The target is a NIF system FeS cluster assembly NifU N-terminal domain-containing protein from Pseudomonadota.

Target sequence: MNQRDAFYDNTHVMKDSRMSDGFTVEQTSKSNGMWLKLFSRLDPEGRTEVHYHVHGCPHLIAITSMAIRDTQKKSIQELETLDIKKYAKIIDLPKNKKRPSFFVGRCFKRMYKAFQEGLILWNFQLQIMRSKDLKQIF

Starting nanobody, numbered sequentially along the chain like the target: QVQLVETGGGLVQPGGSLKLSCAASGSSVSDYMMGWYRQAPGKQRELVATMTNVGLTFSEDSVKGRFTISRDNAKNTVYLQMNSLKPEDTAVYYCNALTSGRGIQVYWGQGTQVTVSS

Computed backbone of the complex, before any changes:
Amino acid sequence: MNQRDAFYDNTHVMKDSRMSDGFTVEQTSKSNGMWLKLFSRLDPEGRTEVHYHVHGCPHLIAITSMAIRDTQKKSIQELETLDIKKYAKIIDLPKNKKRPSFFVGRCFKRMYKAFQEGLILWNFQLQIMRSKDLKQIF
Amino acid sequence: QVQLVETGGGLVQPGGSLKLSCAASGSSVSDYMMGWYRQAPGKQRELVATMTNVGLTFSEDSVKGRFTISRDNAKNTVYLQMNSLKPEDTAVYYCNALTSGRGIQVYWGQGTQVTVSS
Repeated sequence: MNQRDAFYDNTHVMKDSRMSDGFTVEQTSKSNGMWLKLFSRLDPEGRTEVHYHVHGCPHLIAITSMAIRDTQKKSIQELETLDIKKYAKIIDLPKNKKRPSFFVGRCFKRMYKAFQEGLILWNFQLQIMRSKDLKQIF
Repeated sequence: QVQLVETGGGLVQPGGSLKLSCAASGSSVSDYMMGWYRQAPGKQRELVATMTNVGLTFSEDSVKGRFTISRDNAKNTVYLQMNSLKPEDTAVYYCNALTSGRGIQVYWGQGTQVTVSS
């Protein structure tokens, strides 16, 4: 996708206000007029699916669109290395206008942490629920 | 604190199907690892299926391919679709919710009876 297409790409915009089996991350900066909500889950093969709603300046929308595309069908480990700053370079974000890049970066880091916590809880809880010590819980 | 109410149990013939529902109130199911357990008379309660909000699922070997756990966050509800039911599936089915972290708290519903017999 060329630089200009990123401002108009809505492929992964969430078409409904809900995702039935996933989690959400929402971030707002009222002082900067920015809002981003991510709708995230794993598919049956353990790969990411992410949709979004965004409100703000065109640079915020474009950075979000590019970042979202790169978070589809990934392992959770691959999300850790996502570099939002490269999208800022692709759209020639002015050096004195870095707030949209930092805002998206914080939101995606929160999404990564939520995925990571879900895996940790899964492994821990499943061990307890299957162990002989389950009797002590009941 | 979350409250859980199971519905959808009943009497069904072998080979039949049922869909159990676990409606949650007081908190969002998206904050919990959700699970289904069952307890047959004279037996200990056993895990049937469980699911996280990130999409990972587990099912006991005896029900794999027959039972599917799912959830709908908008309705704050978790489901257990049970197909190809057998008499040994007869039990009280319980929904539960577990919190994150090392201070695990477990919340249980009151259960719904499933009876599979001719």

All structures and changes in binding described here come from computer prediction, not from lab measurements.

## Mutant 1: S100W

The starting nanobody is our first template, the design against which a mutant is compared. S100W puts a large aromatic ring in place of a small polar side chain in CDR3. The model cannot place the template on the target reliably, so S100 has no known partners.

The binder bearing S100W is predicted to underperform the template, and the replacement is dropped. Its position on the target is also uncertain, leaving no contacts to explain the decline.

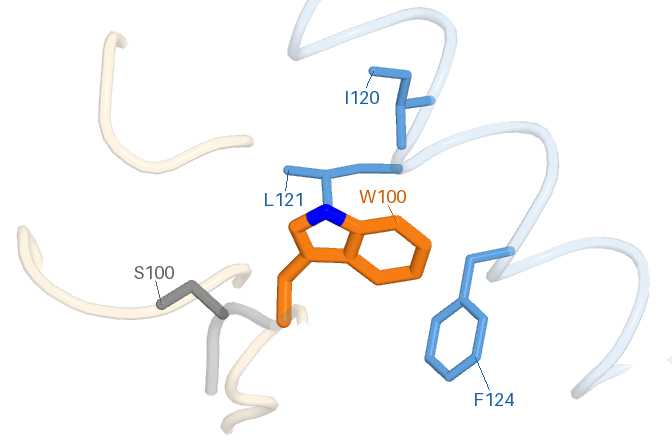
S100W with the old binder laid onto the new pose, showing the old side chain in gray, the new one in orange and target residues I120, L121 and F124 in blue. Throughout, dashed lines are the polar contacts of just the one model drawn; the text follows the consensus of the predictions, so the two can differ.

## Mutant 2: L98R

L98R exchanges a hydrophobic CDR3 residue for a long, positively charged one. What L98 touches in the template is unresolved.

Compared with the template, L98R produces looser predicted binding, so leucine stays. The mutant finds no dependable pose either. A charge is costly to bury, which could matter if this position faces a nonpolar surface.

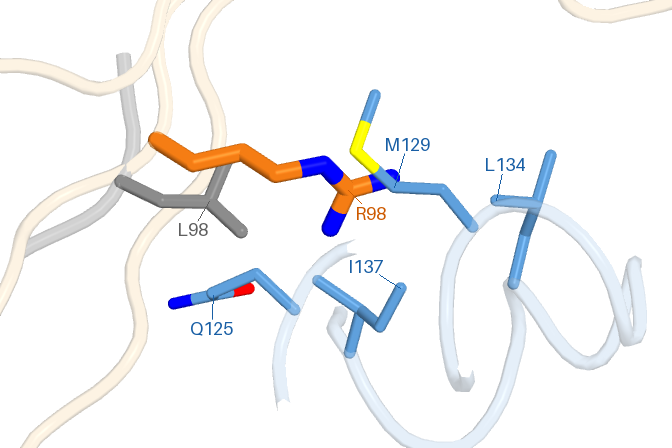
L98R, shown with target residues Q125, M129, L134 and I137.

## Mutant 3: N96S

N96S shortens a polar side chain at the base of CDR3. Here too, the original residue has no established contacts.

Against the target, the N96S variant performs about on par with the template in the prediction, and it is not adopted. The binding mode remains unsettled, so we learn little about what this position prefers.

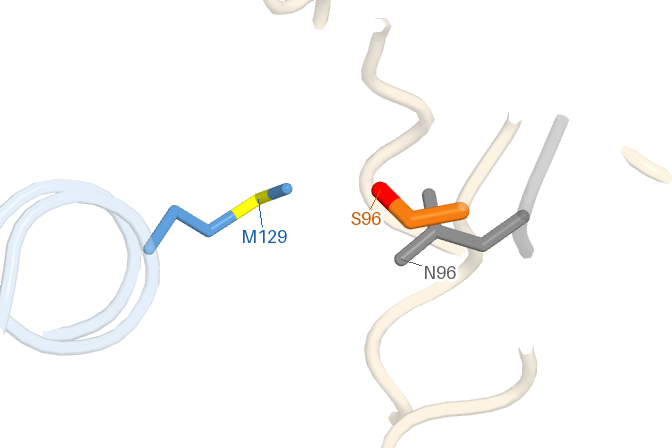
N96S, shown with target residue M129.

## Mutant 4: N53R, V54S and F58Y

These replacements all fall in CDR2. N53R adds a positive charge, V54S makes a hydrophobic side chain small and polar, and F58Y adds a hydroxyl to a ring. None of the old residues can yet be assigned a partner.

Our model suggests that the combination hinders recognition of the target, and the template stands. With no trustworthy pose and three simultaneous changes, no single replacement can be blamed.

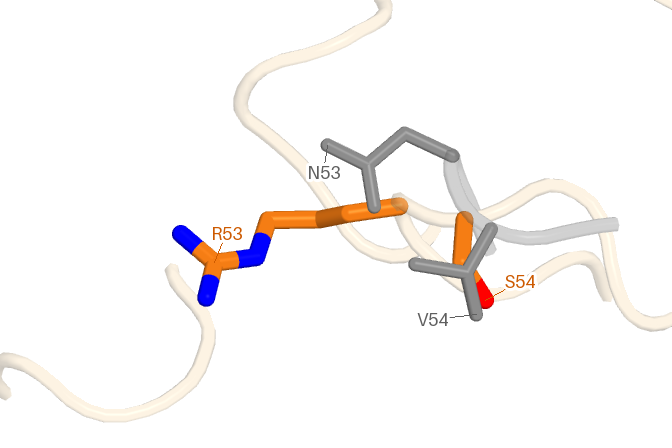
V54S and N53R with the old binder laid onto the new pose, where no target residue is close enough to be drawn.

## Mutant 5: D31T

D31T removes a negative charge from CDR1 and substitutes a neutral, branched side chain that can still form hydrogen bonds. The surroundings of D31 in the complex are unknown.

The binder bearing D31T is predicted to outperform the template by a wide margin, and it becomes the new template. The nanobody now settles into a defined pose, yet T31 itself makes no consistent contact with the target. Contacts at this position therefore don't explain the gain. Losing the charge may matter more than anything threonine adds.

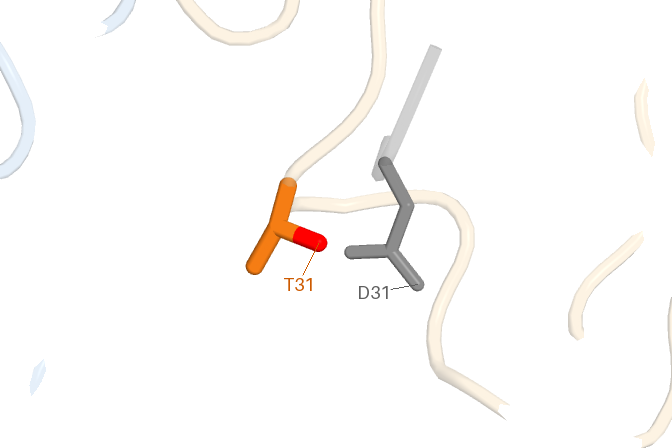
D31T, with no target residue near enough to be drawn.

## Mutant 6: V54H

V54H places a bigger, more polar ring in CDR2. In the template, V54 nestles among the target's F23, L42, F115 and G118, where strand and helix residues meet. Its backbone also hydrogen bonds to the backbone of L42.

Relative to the template, V54H produces much looser predicted binding and is discarded. The model can no longer dock the nanobody with confidence. A pocket lined by phenylalanines and leucine probably suits a compact hydrocarbon side chain, and offers little to histidine's polar nitrogens.

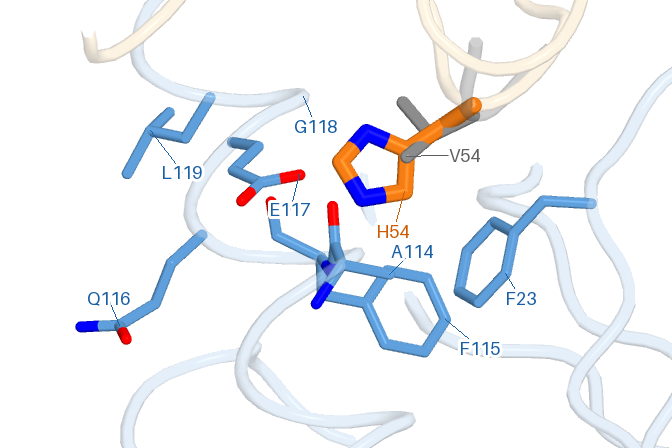
V54H laid onto the earlier design's pose, with target residues including F23, A114, F115 and G118.

## Mutant 7: L56N

L56N swaps a CDR2 leucine for a polar residue of similar size. L56 rests against the target's L42 and W122.

Against the target, the L56N variant is predicted to perform far worse than the template, so L56 is retained. The defined pose disappears. Since the size changes little, polarity is the likely problem: an amide gives up its hydrogen bonds to water and gets little back from these hydrophobic neighbors.

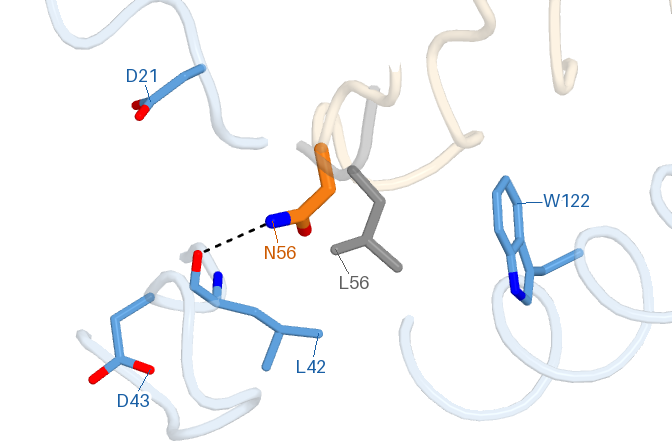
L56N, shown with target residues D21, L42, D43 and W122.

## Mutant 8: G55N

G55N adds a side chain to the CDR2 glycine between V54 and L56. In the template, G55 forms a backbone-to-backbone hydrogen bond with the target's D21.

Our model suggests that G55N hinders recognition, and it is not carried forward. N55 hydrogen bonds to the backbone of target L42, and the bond to D21 is gone. The binder's R71 also loses its hydrogen bond to the backbone of target G22, while binder N73 gains one to the backbone of target S20. The new bonds apparently do not pay for the rearrangement. Glycine may allow a backbone shape or a close approach that other residues disturb.

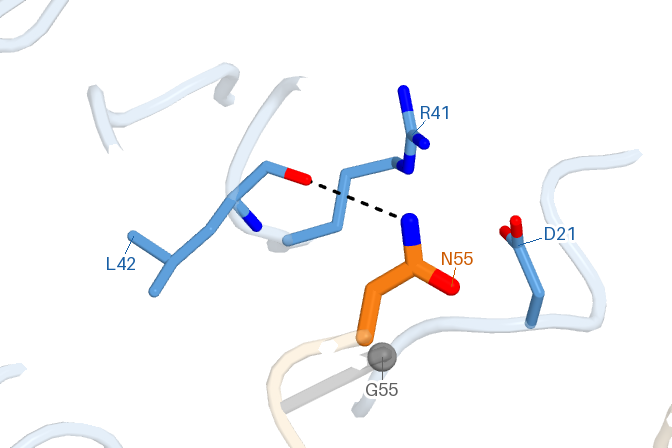
G55N, shown with target residues D21, R41 and L42.

## Mutant 9: N53Y, V54L and L98Q

N53Y and V54L enlarge neighboring CDR2 residues, and L98Q makes a CDR3 residue polar. In the template, N53 only grazes the target around F23, A114 and G118, while V54 fills its pocket. L98 lies against the target's F124 and F138.

The binder bearing all three is predicted to underperform the template and is set aside. Y53 leans on F23 and G118 and hydrogen bonds to the backbone of A114, and L54 keeps the partners valine had. Q98 leaves the phenylalanines, hydrogen bonding to Q125 and touching M129.

The whole pose shifts as well. The binder's T50 moves from target Q125 to W122, and binder Y37 takes over from F58 against target M129. Lost aromatic packing at position 98 is a plausible cost, consistent with L98R, but this mutant cannot separate it from the other changes.

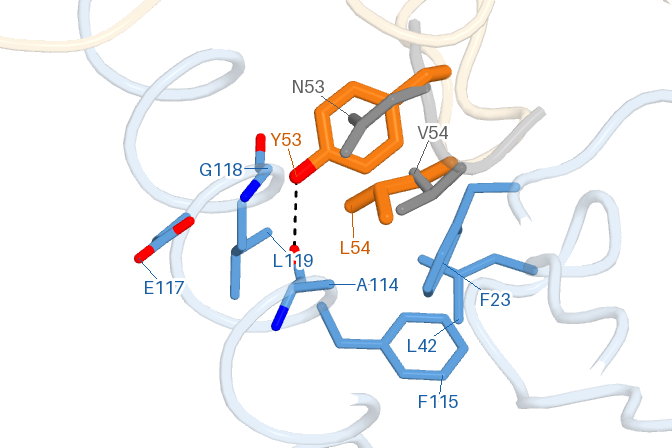
V54L and N53Y, with target residues including F23, L42, A114, F115 and G118.

## Mutant 10: M33L, T57L and T99V

This mutant makes one replacement in each CDR. M33L introduces a branched side chain where methionine contacts the target's helical L121 and Q125. T57L and T99V remove hydroxyls from residues that only brush target W122 and L121, respectively.

Compared with the template, these replacements produce tighter predicted binding, and all three enter the new template. L33 keeps methionine's partners and adds W122, while L57 and V99 stay at the margin. Elsewhere, the binder's T31, Y37 and R45 gain packing against target E117, I137 and F138, respectively. In exchange, binder V54 stops packing against target L42, V106 leaves F138, and R71 loses its bond to G22.

A better fit of L33 on the helix is a reasonable guess, though no mutant isolates it. T31's new neighbor also offers a possible reading of D31T: an aspartate there would tend to repel E117.

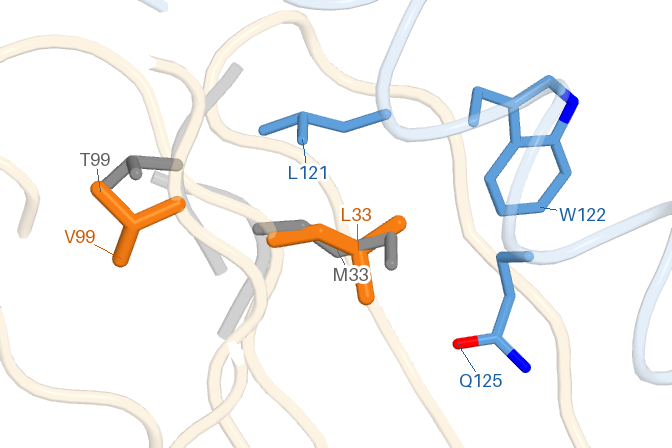
M33L and T99V, shown with target residues L121, W122 and Q125.

## Mutant 11: L33I, G55I and L57P

L33I moves the branch point of a CDR1 side chain that contacts target L121, W122 and Q125. In CDR2, G55I adds bulk where glycine now lightly touches target D21 and L42. L57P puts a rigid ring at a position that skims W122.

Against the target, this variant performs far worse than the template in the prediction, and none of it is kept. No reliable pose survives. Isoleucine and proline both restrict the backbone, so a distorted CDR2 is a likely cause, although L33I may contribute.

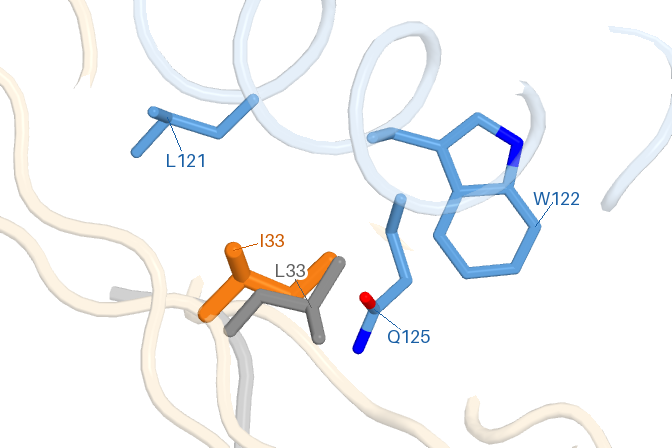
L33I, shown with target residues L121, W122 and Q125.

## Mutant 12: G55A

G55A adds just a methyl group to the CDR2 glycine, which sits at the edge of the target's D21 and L42.

Our model suggests that G55A severely hinders recognition, so glycine stays. A55 touches target R41, and the binder's Y32, V54 and R71 pick up packing on L121, L42 and D21, respectively. Meanwhile, binder T31, T50 and V54 lose their packing on target E117, Q125 and G118, all helical residues.

Even a methyl group seems to change how the nanobody sits on the helix. Together with G55N, this points to a position that favors having no side chain.

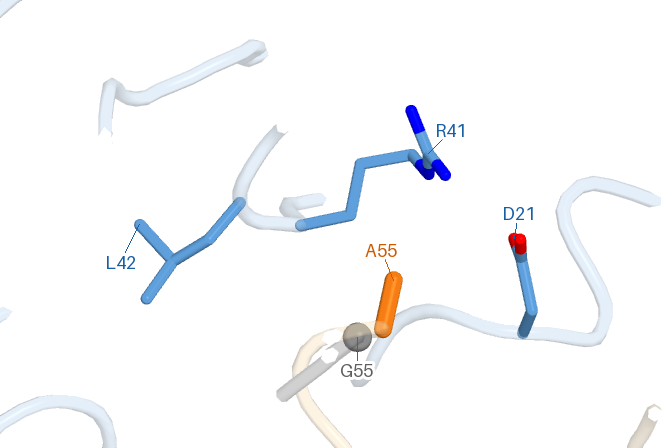
G55A, shown with target residues D21, R41 and L42.

## Mutant 13: N53K

N53K brings a long, positively charged side chain into CDR2. In this template, N53 makes only glancing contact with the target's D21, G22, F23 and G118.

The binder bearing N53K is predicted to underperform the template and is left behind. K53 lies against F23 but forms no salt bridge with D21. The contacts offer no clear explanation, though the charge may be partly shielded from water without finding a partner. The earlier mutants with larger residues here, arginine and tyrosine, also fall short, albeit alongside other replacements.

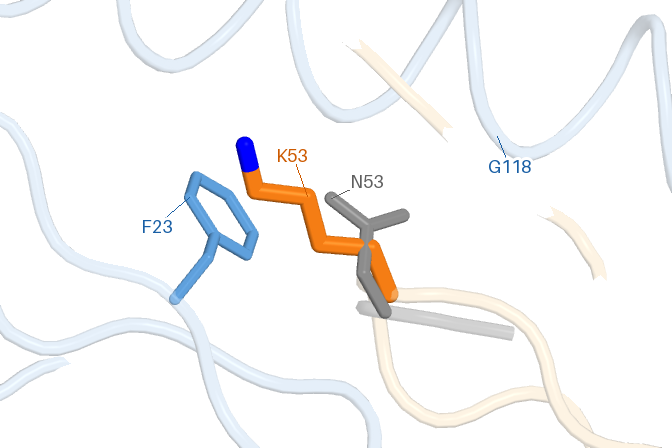
N53K, shown with target residues F23 and G118.

## Mutant 14: L56Q, L98I and I104V

L56Q puts an amide where CDR2 meets the target's L42 and W122. In CDR3, L98I reshapes a side chain resting on target F124, and I104V trims one that contacts both L121 and F124.

Relative to the template, the trio produces much looser predicted binding and is not adopted. The model again fails to settle on a pose. L56Q is a natural suspect because it echoes L56N, but the two subtler replacements could also weaken packing around F124.

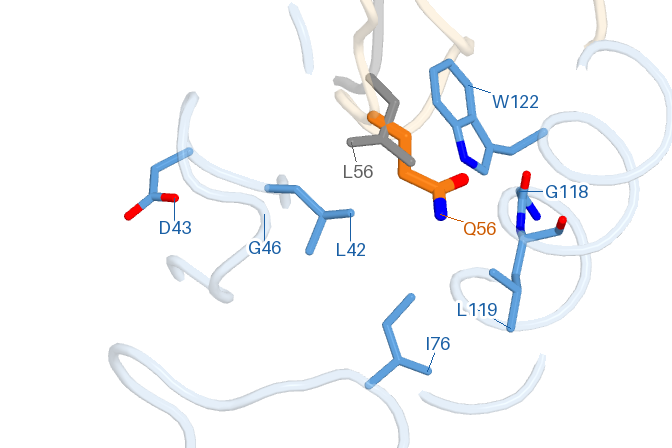
L56Q, with target residues including L42, D43, L119 and W122.

## Mutant 15: I104T

I104T keeps a branched side chain in CDR3 but makes it shorter and polar. I104 covers the target's L121 and F124.

Against the target, the I104T variant is predicted to perform far worse than the template, which remains unchanged. T104 loses L121 and scarcely reaches F124. The binder's V54 and V106 regain packing on target L42 and F138, but T31 no longer packs on E117, L33 leaves W122, and Y37 loses a hydrogen bond to Q125. Isoleucine's hydrophobic reach probably helps seat the nanobody on the helix, so shortening it is felt across the interface.

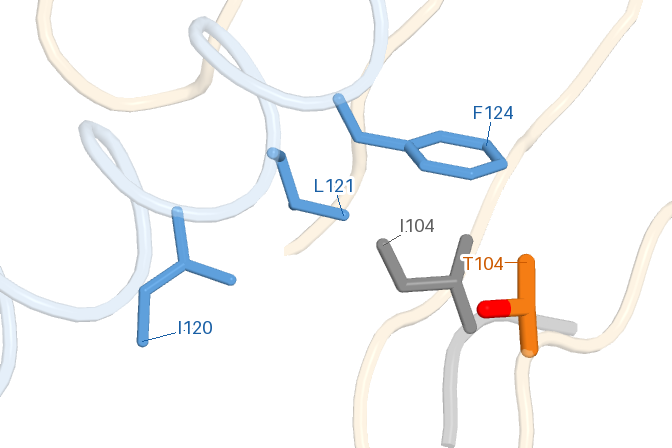
I104T, shown with target residues I120, L121 and F124.

## What this target wants

The best design overall is mutant 10, carrying D31T, M33L, T57L and T99V. It is predicted to bind far better than the starting nanobody, although the model is only moderately sure of its interface.

Final sequence: QVQLVETGGGLVQPGGSLKLSCAASGSSVSTYLMGWYRQAPGKQRELVATMTNVGLLFSEDSVKGRFTISRDNAKNTVYLQMNSLKPEDTAVYYCNALVSGRGIQVYWGQGTQVTVSS

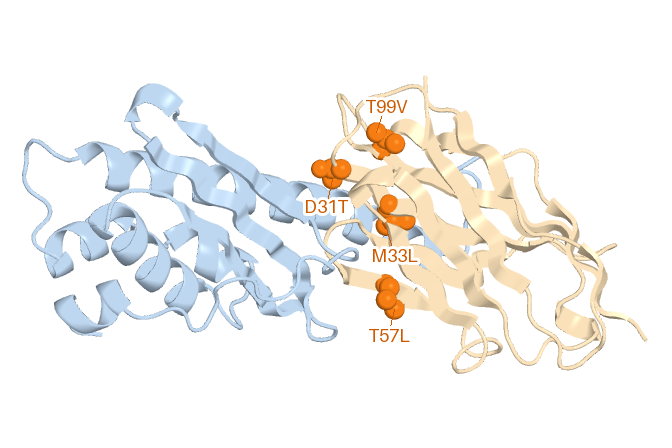
The whole final complex, with the target in pale blue, the binder in pale orange and side chains that differ from the start as orange spheres.

The predictions favor hydrophobic coverage of the target's helical L121, W122 and F124. The binder supplies L33 against L121 and W122, L56 between L42 and W122, and L98 and I104 on F124. The binder's V54 fits against target F23, F115 and G118 while pairing its backbone with L42. Single replacements support aliphatic side chains at 54, 56 and 104 most strongly. The evidence for L33, L57 and V99 applies only to the group.

Around that core, the predictions favor neutral threonine over aspartate at binder position 31, where it hydrogen bonds to target E117 in the final model. They also favor glycine at 55 and the modest asparagine at 53.

The nanobody's framework takes part too. Y37 hydrogen bonds to target Q125, L47 and CDR2's F58 meet M129, and Y37, R45 and W108 hold the target's tail around I137 and F138. These framework residues are never varied, so their preferences remain open.

The predictions argue against polar or charged residues at binder positions 54, 56, 98 and 104, lysine at 53, and adding a side chain at 55. On this target, a new hydrogen bond or extra contact is not expected to help if it disturbs the hydrophobic fit along the helix.